The target is large ribosomal subunit protein bL12 from Bdellovibrio bacteriovorus.

Target sequence: MSLTNDQIVEALSAKTVLEIAELVKTLEEKWGVSAAAPVAAAAAGPAAAVEEKTAFDVILVDAGANKINVIKEVRGLTGLGLAEAKALVEAGNKAVKEGATKEDAEKIKKALEAAGAKVTVK

Starting nanobody (both chains numbered sequentially): DVQLVESGGGLVQAGGSLRLSCAASGFTISDYAMYWGRQAPGKGREWVSGIGYRFDHTAYASSVKGRFTISRDNAKNTLYLQMNNLKPEDTALYYCARPNDDDIDIDYWGQGTQVTVSS

Every structure and every effect on binding described here is computed, not measured.

## Mutant 1

What follows from changing the binder's Ala33 to Asp and His57 to Met? Ala33 (CDR1) rests on target Gly76. His57 (CDR2) contacts target Leu77, Thr78 and Lys97 and hydrogen-bonds to the Thr78 backbone.

Prediction: The mutant is inferior by the score to the starting design, which remains the parent sequence. No reliable complex emerges, so contacts cannot explain the loss.

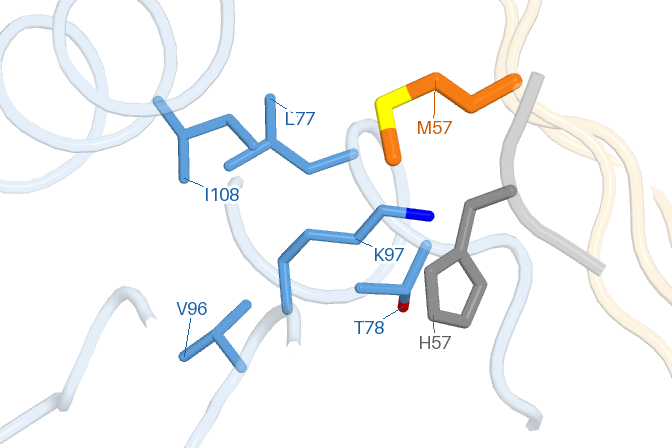
His57 to Met, with the old side chain gray, the new one orange, and target residues including Leu77, Thr78 and Lys97 blue. The close-ups each come from a single predicted structure, whose polar contacts are dashed; the discussion ignores those that don't recur across predictions.

## Mutant 2

What about His57 to Val, at that same site, with Pro99 to Ile in CDR3, where proline lies against target Arg75?

Prediction: This pair is superior by the score and enters the parent sequence. Val57 keeps histidine's packing without its hydrogen bond, Ile99 adds target Gly79, and binder Ile51 gains a backbone hydrogen bond with target Thr78. Contact with target Gly81 passes from binder Tyr35 to Trp47. Branched nonpolar side chains may fit more closely, though neither mutation is tested alone.

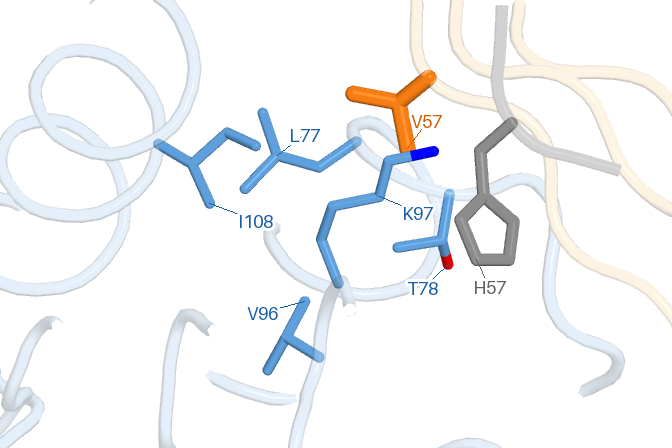
His57 to Val beside target Leu77, Thr78 and Lys97.

## Mutant 3

Binder Ala33 rests on target Gly76, while Gly50 in CDR2 grazes target Thr78 and Gly79. How do Ala33 to Gln and Gly50 to Leu fare?

Prediction: They are far inferior by the score, yielding no dependable pose. Larger side chains probably lack room against the target backbone.

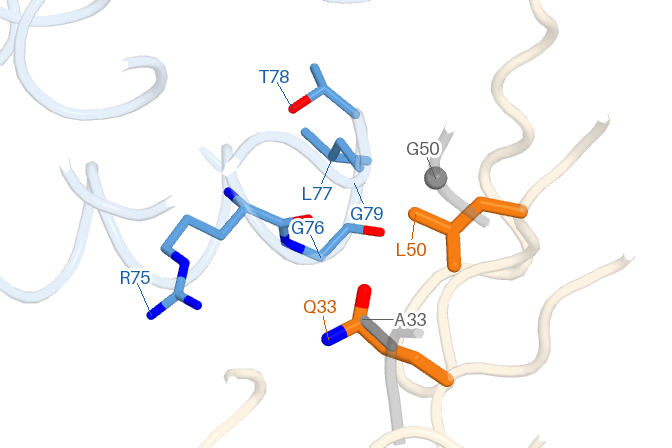
Ala33 to Gln and Gly50 to Leu near target Gly76, Thr78 and Gly79.

## Mutant 4

Binder Ile51 pairs backbones with target Thr78, and binder Ile99 contacts target Arg75 and Gly79. What do Ile51 to Lys and Ile99 to Val do?

Prediction: The score is about level, and the parent sequence stays. Lys51 keeps the hydrogen bond, presumably because it involves only main-chain atoms. The shorter Val99 holds target Arg75 but loses Gly79.

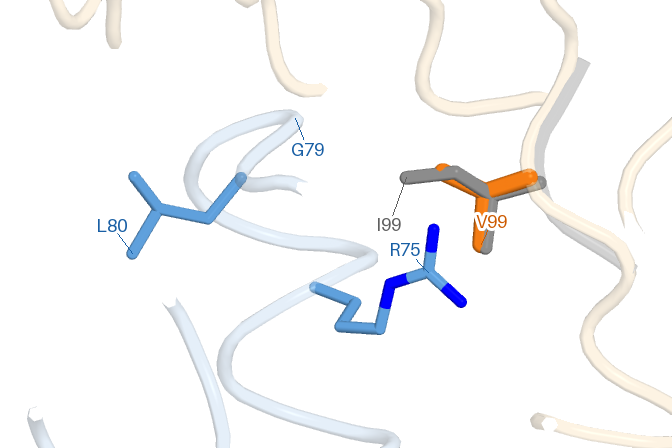
Ile99 to Val beside target Arg75, Gly79 and Leu80.

## Mutant 5

In CDR2, Gly52 skims target residues Gly76 to Gly79, and Tyr53 meets target Gly76 through packing and a backbone hydrogen bond. What results from Gly52 to Tyr and Tyr53 to Val?

Prediction: By the score, the mutant is far inferior, and its placement is uncertain. A ring at position 52 may force the backbones apart, although losing Tyr53 could also matter.

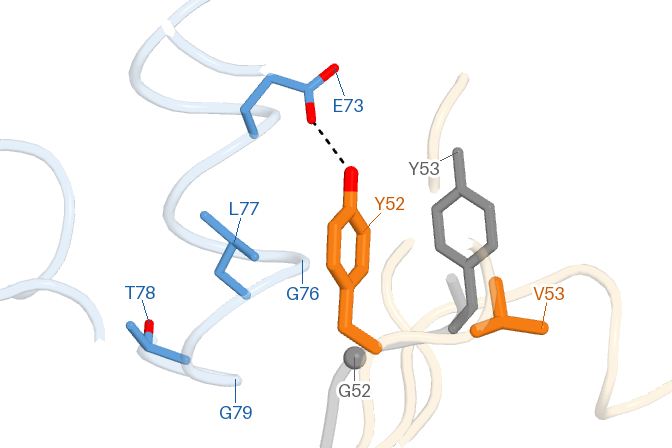
Gly52 to Tyr and Tyr53 to Val near target Glu73, Gly76 and Leu77.

## Mutant 6

Ile29 in CDR1 has no stable target contact, while Arg54 in CDR2 forms a salt bridge with target Glu73. How do Ile29 to Phe and Arg54 to Glu compare?

Prediction: The mutant is superior by the score and becomes the parent sequence. Phe29 makes no lasting contact, and Glu54 gives up the bridge, only brushing target Leu77. However, binder Tyr53 and Ala59 gain packing against target Leu77 and Leu80, respectively, so the benefit may come indirectly from how CDR2 settles.

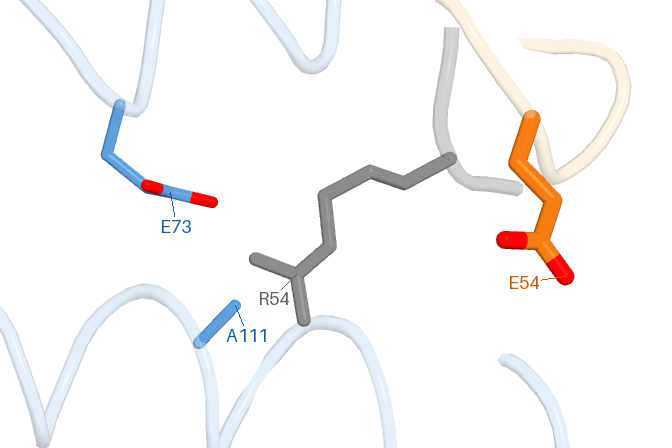
Arg54 to Glu near target Glu73 and Ala111.

## Mutant 7

Binder Tyr35 grazes target Arg75 and Gly79. Binder Tyr53 covers target Gly76 and Leu77 and hydrogen-bonds to Glu73 and Gly76. What happens with Tyr35 to Arg and Tyr53 to Arg?

Prediction: The result is far inferior by the score. Arg53 forms a salt bridge with target Glu73 but loses the ring's packing, and Arg35 makes only faint contact. The ion pair probably cannot offset lost packing and an unpartnered charge.

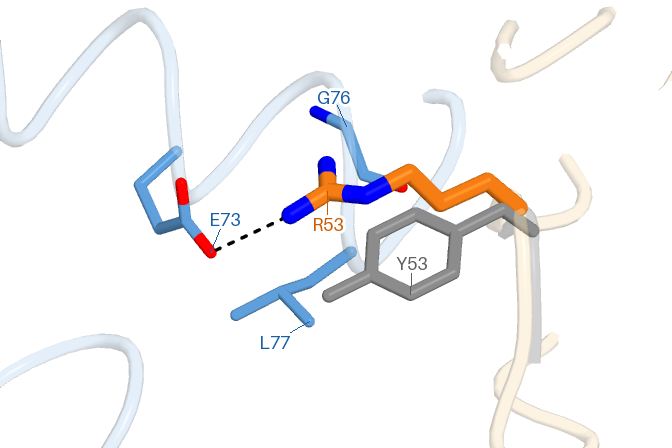
Tyr53 to Arg beside target Glu73, Gly76 and Leu77.

## Mutant 8

Binder Val57 contacts target Leu77, Thr78 and Lys97, while Asp101 in CDR3 hardly reaches target Lys72. What is the effect of Val57 to Ile and Asp101 to Pro?

Prediction: Superior by the score, this becomes the parent sequence. Ile57 keeps valine's contacts and adds target Ile108, while Pro101 stays peripheral. The extra carbon may fill a hydrophobic gap, and proline may stiffen CDR3.

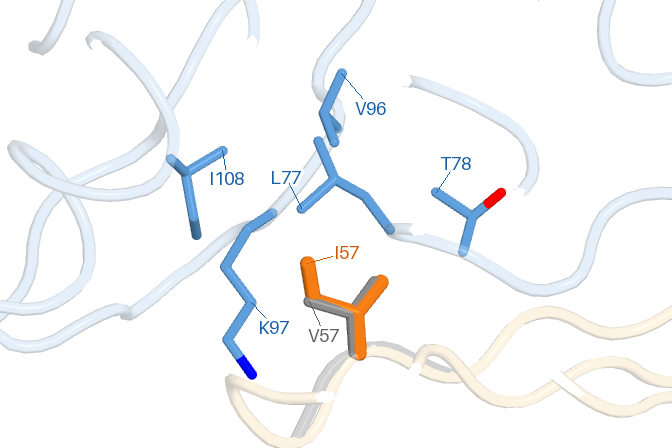
Val57 to Ile among target Leu77, Thr78, Lys97 and Ile108.

## Mutant 9

Binder Ile99 lies on target Arg75 and Gly79, and binder Pro101 brushes target Lys72. Do Ile99 to Tyr and Pro101 to Gly change the ranking?

Prediction: The mutant roughly ties by the score and is not kept. Tyr99 contacts target Lys72, Arg75 and Gly76, perhaps compensating for the lost Gly79 contact or a looser loop.

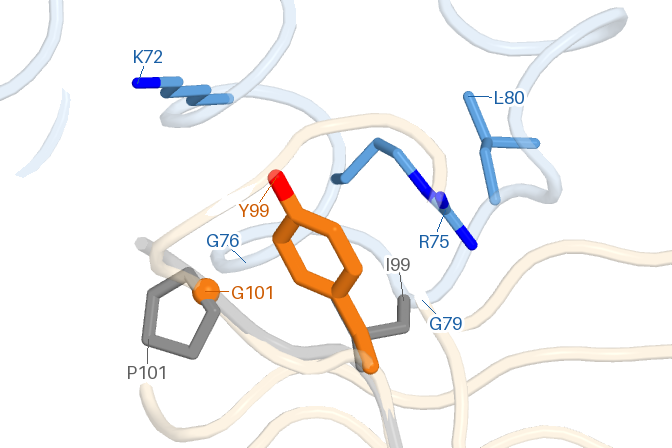
Ile99 to Tyr and Pro101 to Gly near target Lys72, Arg75 and Gly76.

## Mutant 10

What about Glu54 to Leu, at the edge of target Leu77, with Ile99 to Pro, against target Arg75 and Gly79?

Prediction: This combination is far inferior by the score. Leu54 adds no packing, Pro99 loses target Gly79, and binder Tyr53 loses target Glu73 and Leu77. Either site could be responsible.

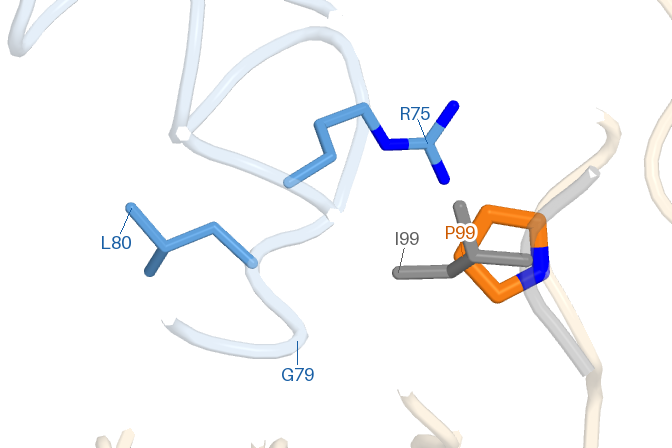
Ile99 to Pro beside target Arg75, Gly79 and Leu80.

## Mutant 11

In CDR3, Ile99 contacts target Arg75 and Gly79, and Ile104 sits against target Ile68, Ile71 and Leu82. How do Ile99 to Gln and Ile104 to Leu fare?

Prediction: They prove inferior by the score. Gln99 makes little contact, though binder Leu104 and Tyr35 gain hydrogen bonds to target Arg75. Binder Asp107 loses its salt bridge to that arginine, and binder Ile51 and Asp56 lose backbone hydrogen bonds, suggesting an unfavorable shift across the interface.

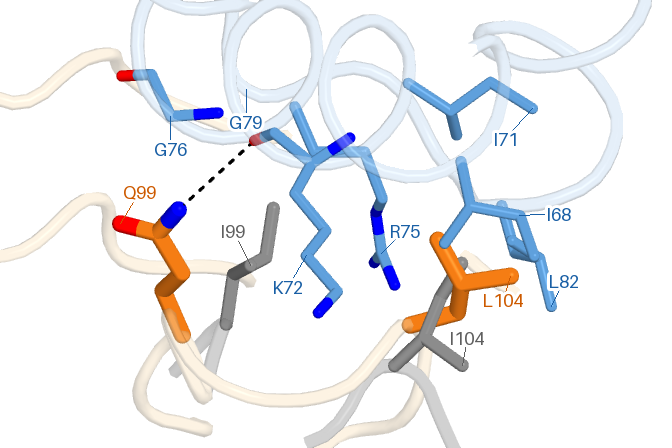
Ile104 to Leu and Ile99 to Gln near target Ile71, Arg75 and Leu82.

## Mutant 12

Binder Gly52 skims target residues Gly76 to Gly79, and Asp107 in CDR3 pairs with target Arg75. What follows from Gly52 to Asp and Asp107 to Lys?

Prediction: The score marks this mutant as far inferior, and no trustworthy complex appears. Crowding at position 52 and repulsion from target Arg75 are both plausible.

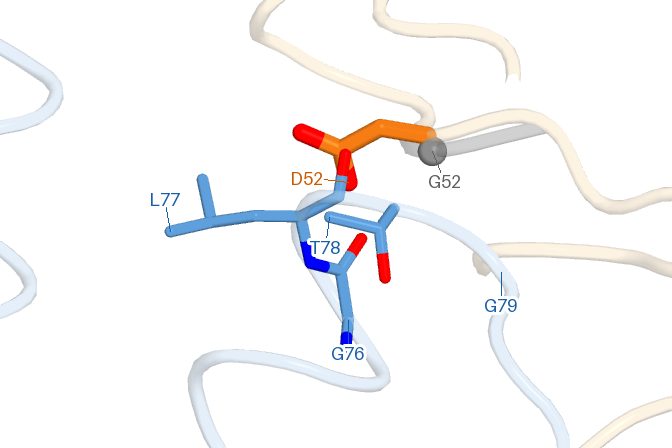
Gly52 to Asp, overlaid on the parent's pose, near target Gly76 through Gly79.

## Mutant 13

Binder Glu54 grazes target Leu77, and binder Ile104 contacts target Ile68, Ile71 and Leu82. What do Glu54 to Trp and Ile104 to Val bring?

Prediction: The pair is far inferior by the score. Trp54 settles on target Leu77, but binder Tyr53 loses target Leu77 and Glu73. Val104 trades target Ile68 and Ile71 for Lys72 and a backbone hydrogen bond to Arg75. Valine may be too short for the hydrophobic patch.

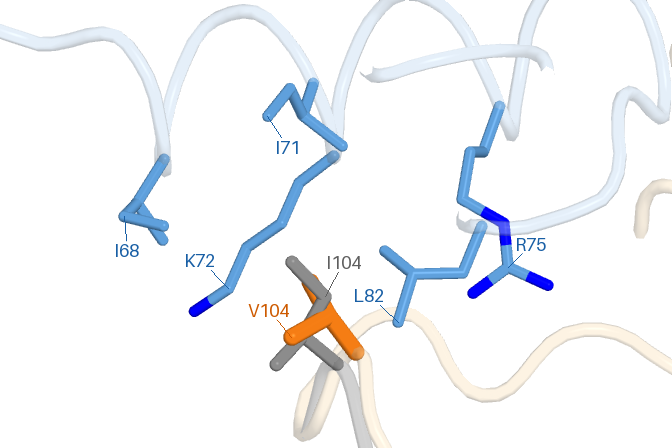
Ile104 to Val beside target Ile68, Ile71 and Leu82.

## Mutant 14

Phe55 in CDR2 contacts target Leu77, Asp104, Lys107 and Ile108, and its backbone bonds to Lys97. Binder Ile57 meets target Leu77, Thr78, Lys97 and Ile108. How do Phe55 to Ile and Ile57 to His compare?

Prediction: By the score, they are far inferior. His57 hydrogen-bonds to the backbone of target Thr78 and Val96, but binder positions 53, 55 and 57 all lose target Leu77. Covering this leucine appears to matter more than adding polar bonds.

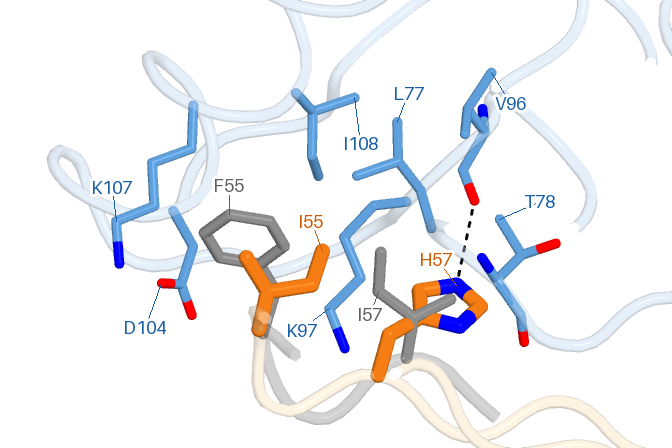
Phe55 to Ile and Ile57 to His around target Leu77, Lys97 and Ile108.

## Mutant 15

Binder Glu54 and Pro101 lightly touch target Leu77 and Lys72, respectively. What happens with the reversions Glu54 to Arg and Pro101 to Asp?

Prediction: The mutant is inferior by the score. Arg54 regains its salt bridge with target Glu73, while binder Tyr53 loses both hydrogen bonds and its packing on target Leu77. Like leucine and tryptophan here, arginine may unsettle its neighbor.

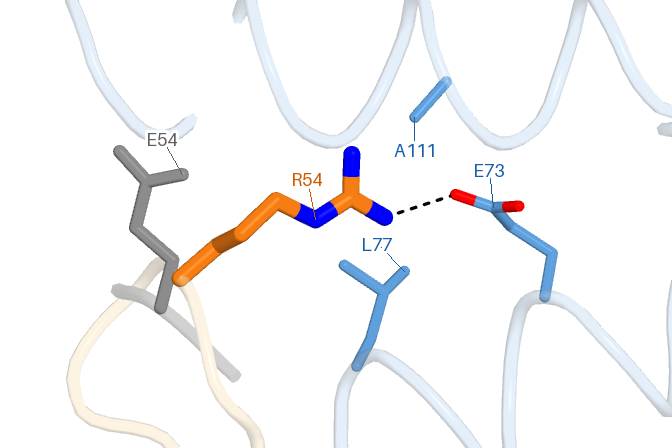
Glu54 to Arg near target Glu73, Leu77 and Ala111.

## Mutant 16

What results from Ala33 to His, against target Gly76, and Gly50 to Gln, just within reach of target Thr78 and Gly79?

Prediction: Far inferior by the score, the mutant has no convincing pose. Crowding is again the likely cause.

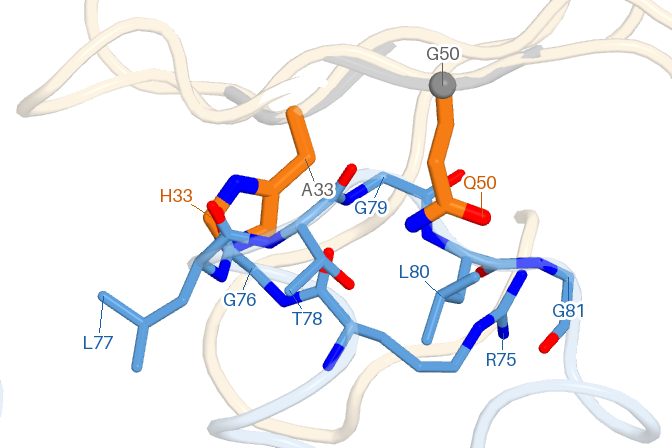
Ala33 to His and Gly50 to Gln, overlaid on the parent's pose, near target Arg75 through Gly81.

## Mutant 17

How about Gly52 to Met, alongside target Gly76 through Gly79, with Asp107 to Arg, replacing the partner of target Arg75?

Prediction: The outcome is far inferior by the score, with no reliable placement. Methionine may not fit, and the two arginines may repel each other.

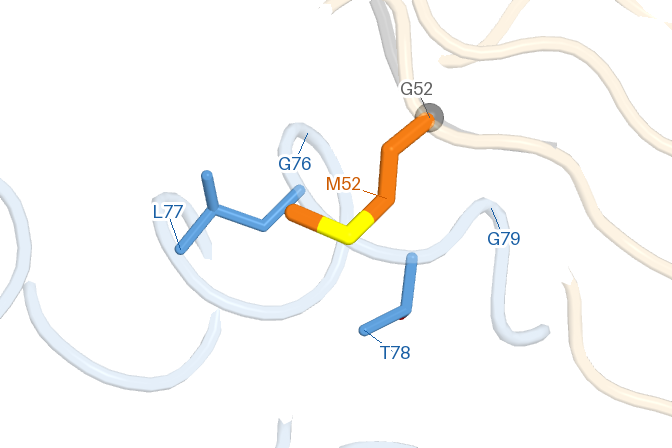
Gly52 to Met, overlaid on the parent's pose, near target Gly76 through Gly79.

## Mutant 18

The backbones of binder Ile51 and Asp56 hydrogen-bond to target Thr78 and Lys97, respectively. What do Ile51 to Pro and Asp56 to Ser do?

Prediction: They leave the binder far inferior by the score and without a credible pose. Proline lacks an amide hydrogen and restricts the backbone, so it may distort CDR2, though Ser56 could contribute.

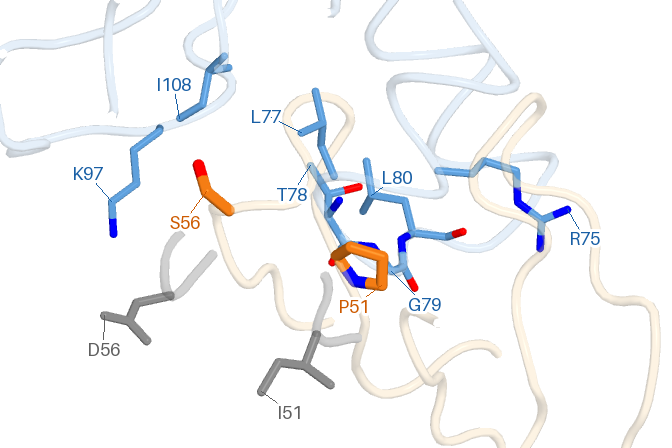
Ile51 to Pro and Asp56 to Ser, overlaid on the parent's pose, near target Thr78 and Lys97.

## What the predictions favor

Mutant 8 is the best overall, carrying Ile29 to Phe, Arg54 to Glu, His57 to Ile, Pro99 to Ile and Asp101 to Pro. It is far superior to the start by the score, with moderate confidence in its predicted interface.

Final sequence: DVQLVESGGGLVQAGGSLRLSCAASGFTFSDYAMYWGRQAPGKGREWVSGIGYEFDITAYASSVKGRFTISRDNAKNTLYLQMNNLKPEDTALYYCARINPDDIDIDYWGQGTQVTVSS

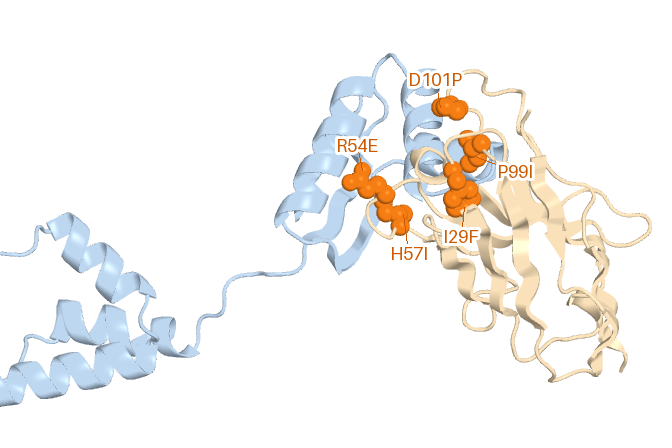
The final complex, with the target pale blue, the binder pale orange and side chains that differ from the start as orange spheres.

Because mutations came in pairs, preferences at single positions are inferred. The predictions favor aromatic and branched nonpolar side chains, binder Tyr53, Phe55 and Ile57, over the target patch around Leu77 and Ile108. Glu54 accompanies the fullest Tyr53 contacts, and framework Trp47 covers target Leu80 and Gly81. In CDR3, they favor Ile104 against target Ile68, Ile71 and Leu82, with acidic Asp107 and a hydrophobic residue at 99 meeting target Arg75. Isoleucine suits position 99, and valine and tyrosine appear tolerated.

They also favor small residues at binder positions 33, 50 and 52, and intact backbone hydrogen bonds along CDR2. They disfavor proline at 51, positive charge at 107, and polar contacts gained at the expense of packing on target Leu77.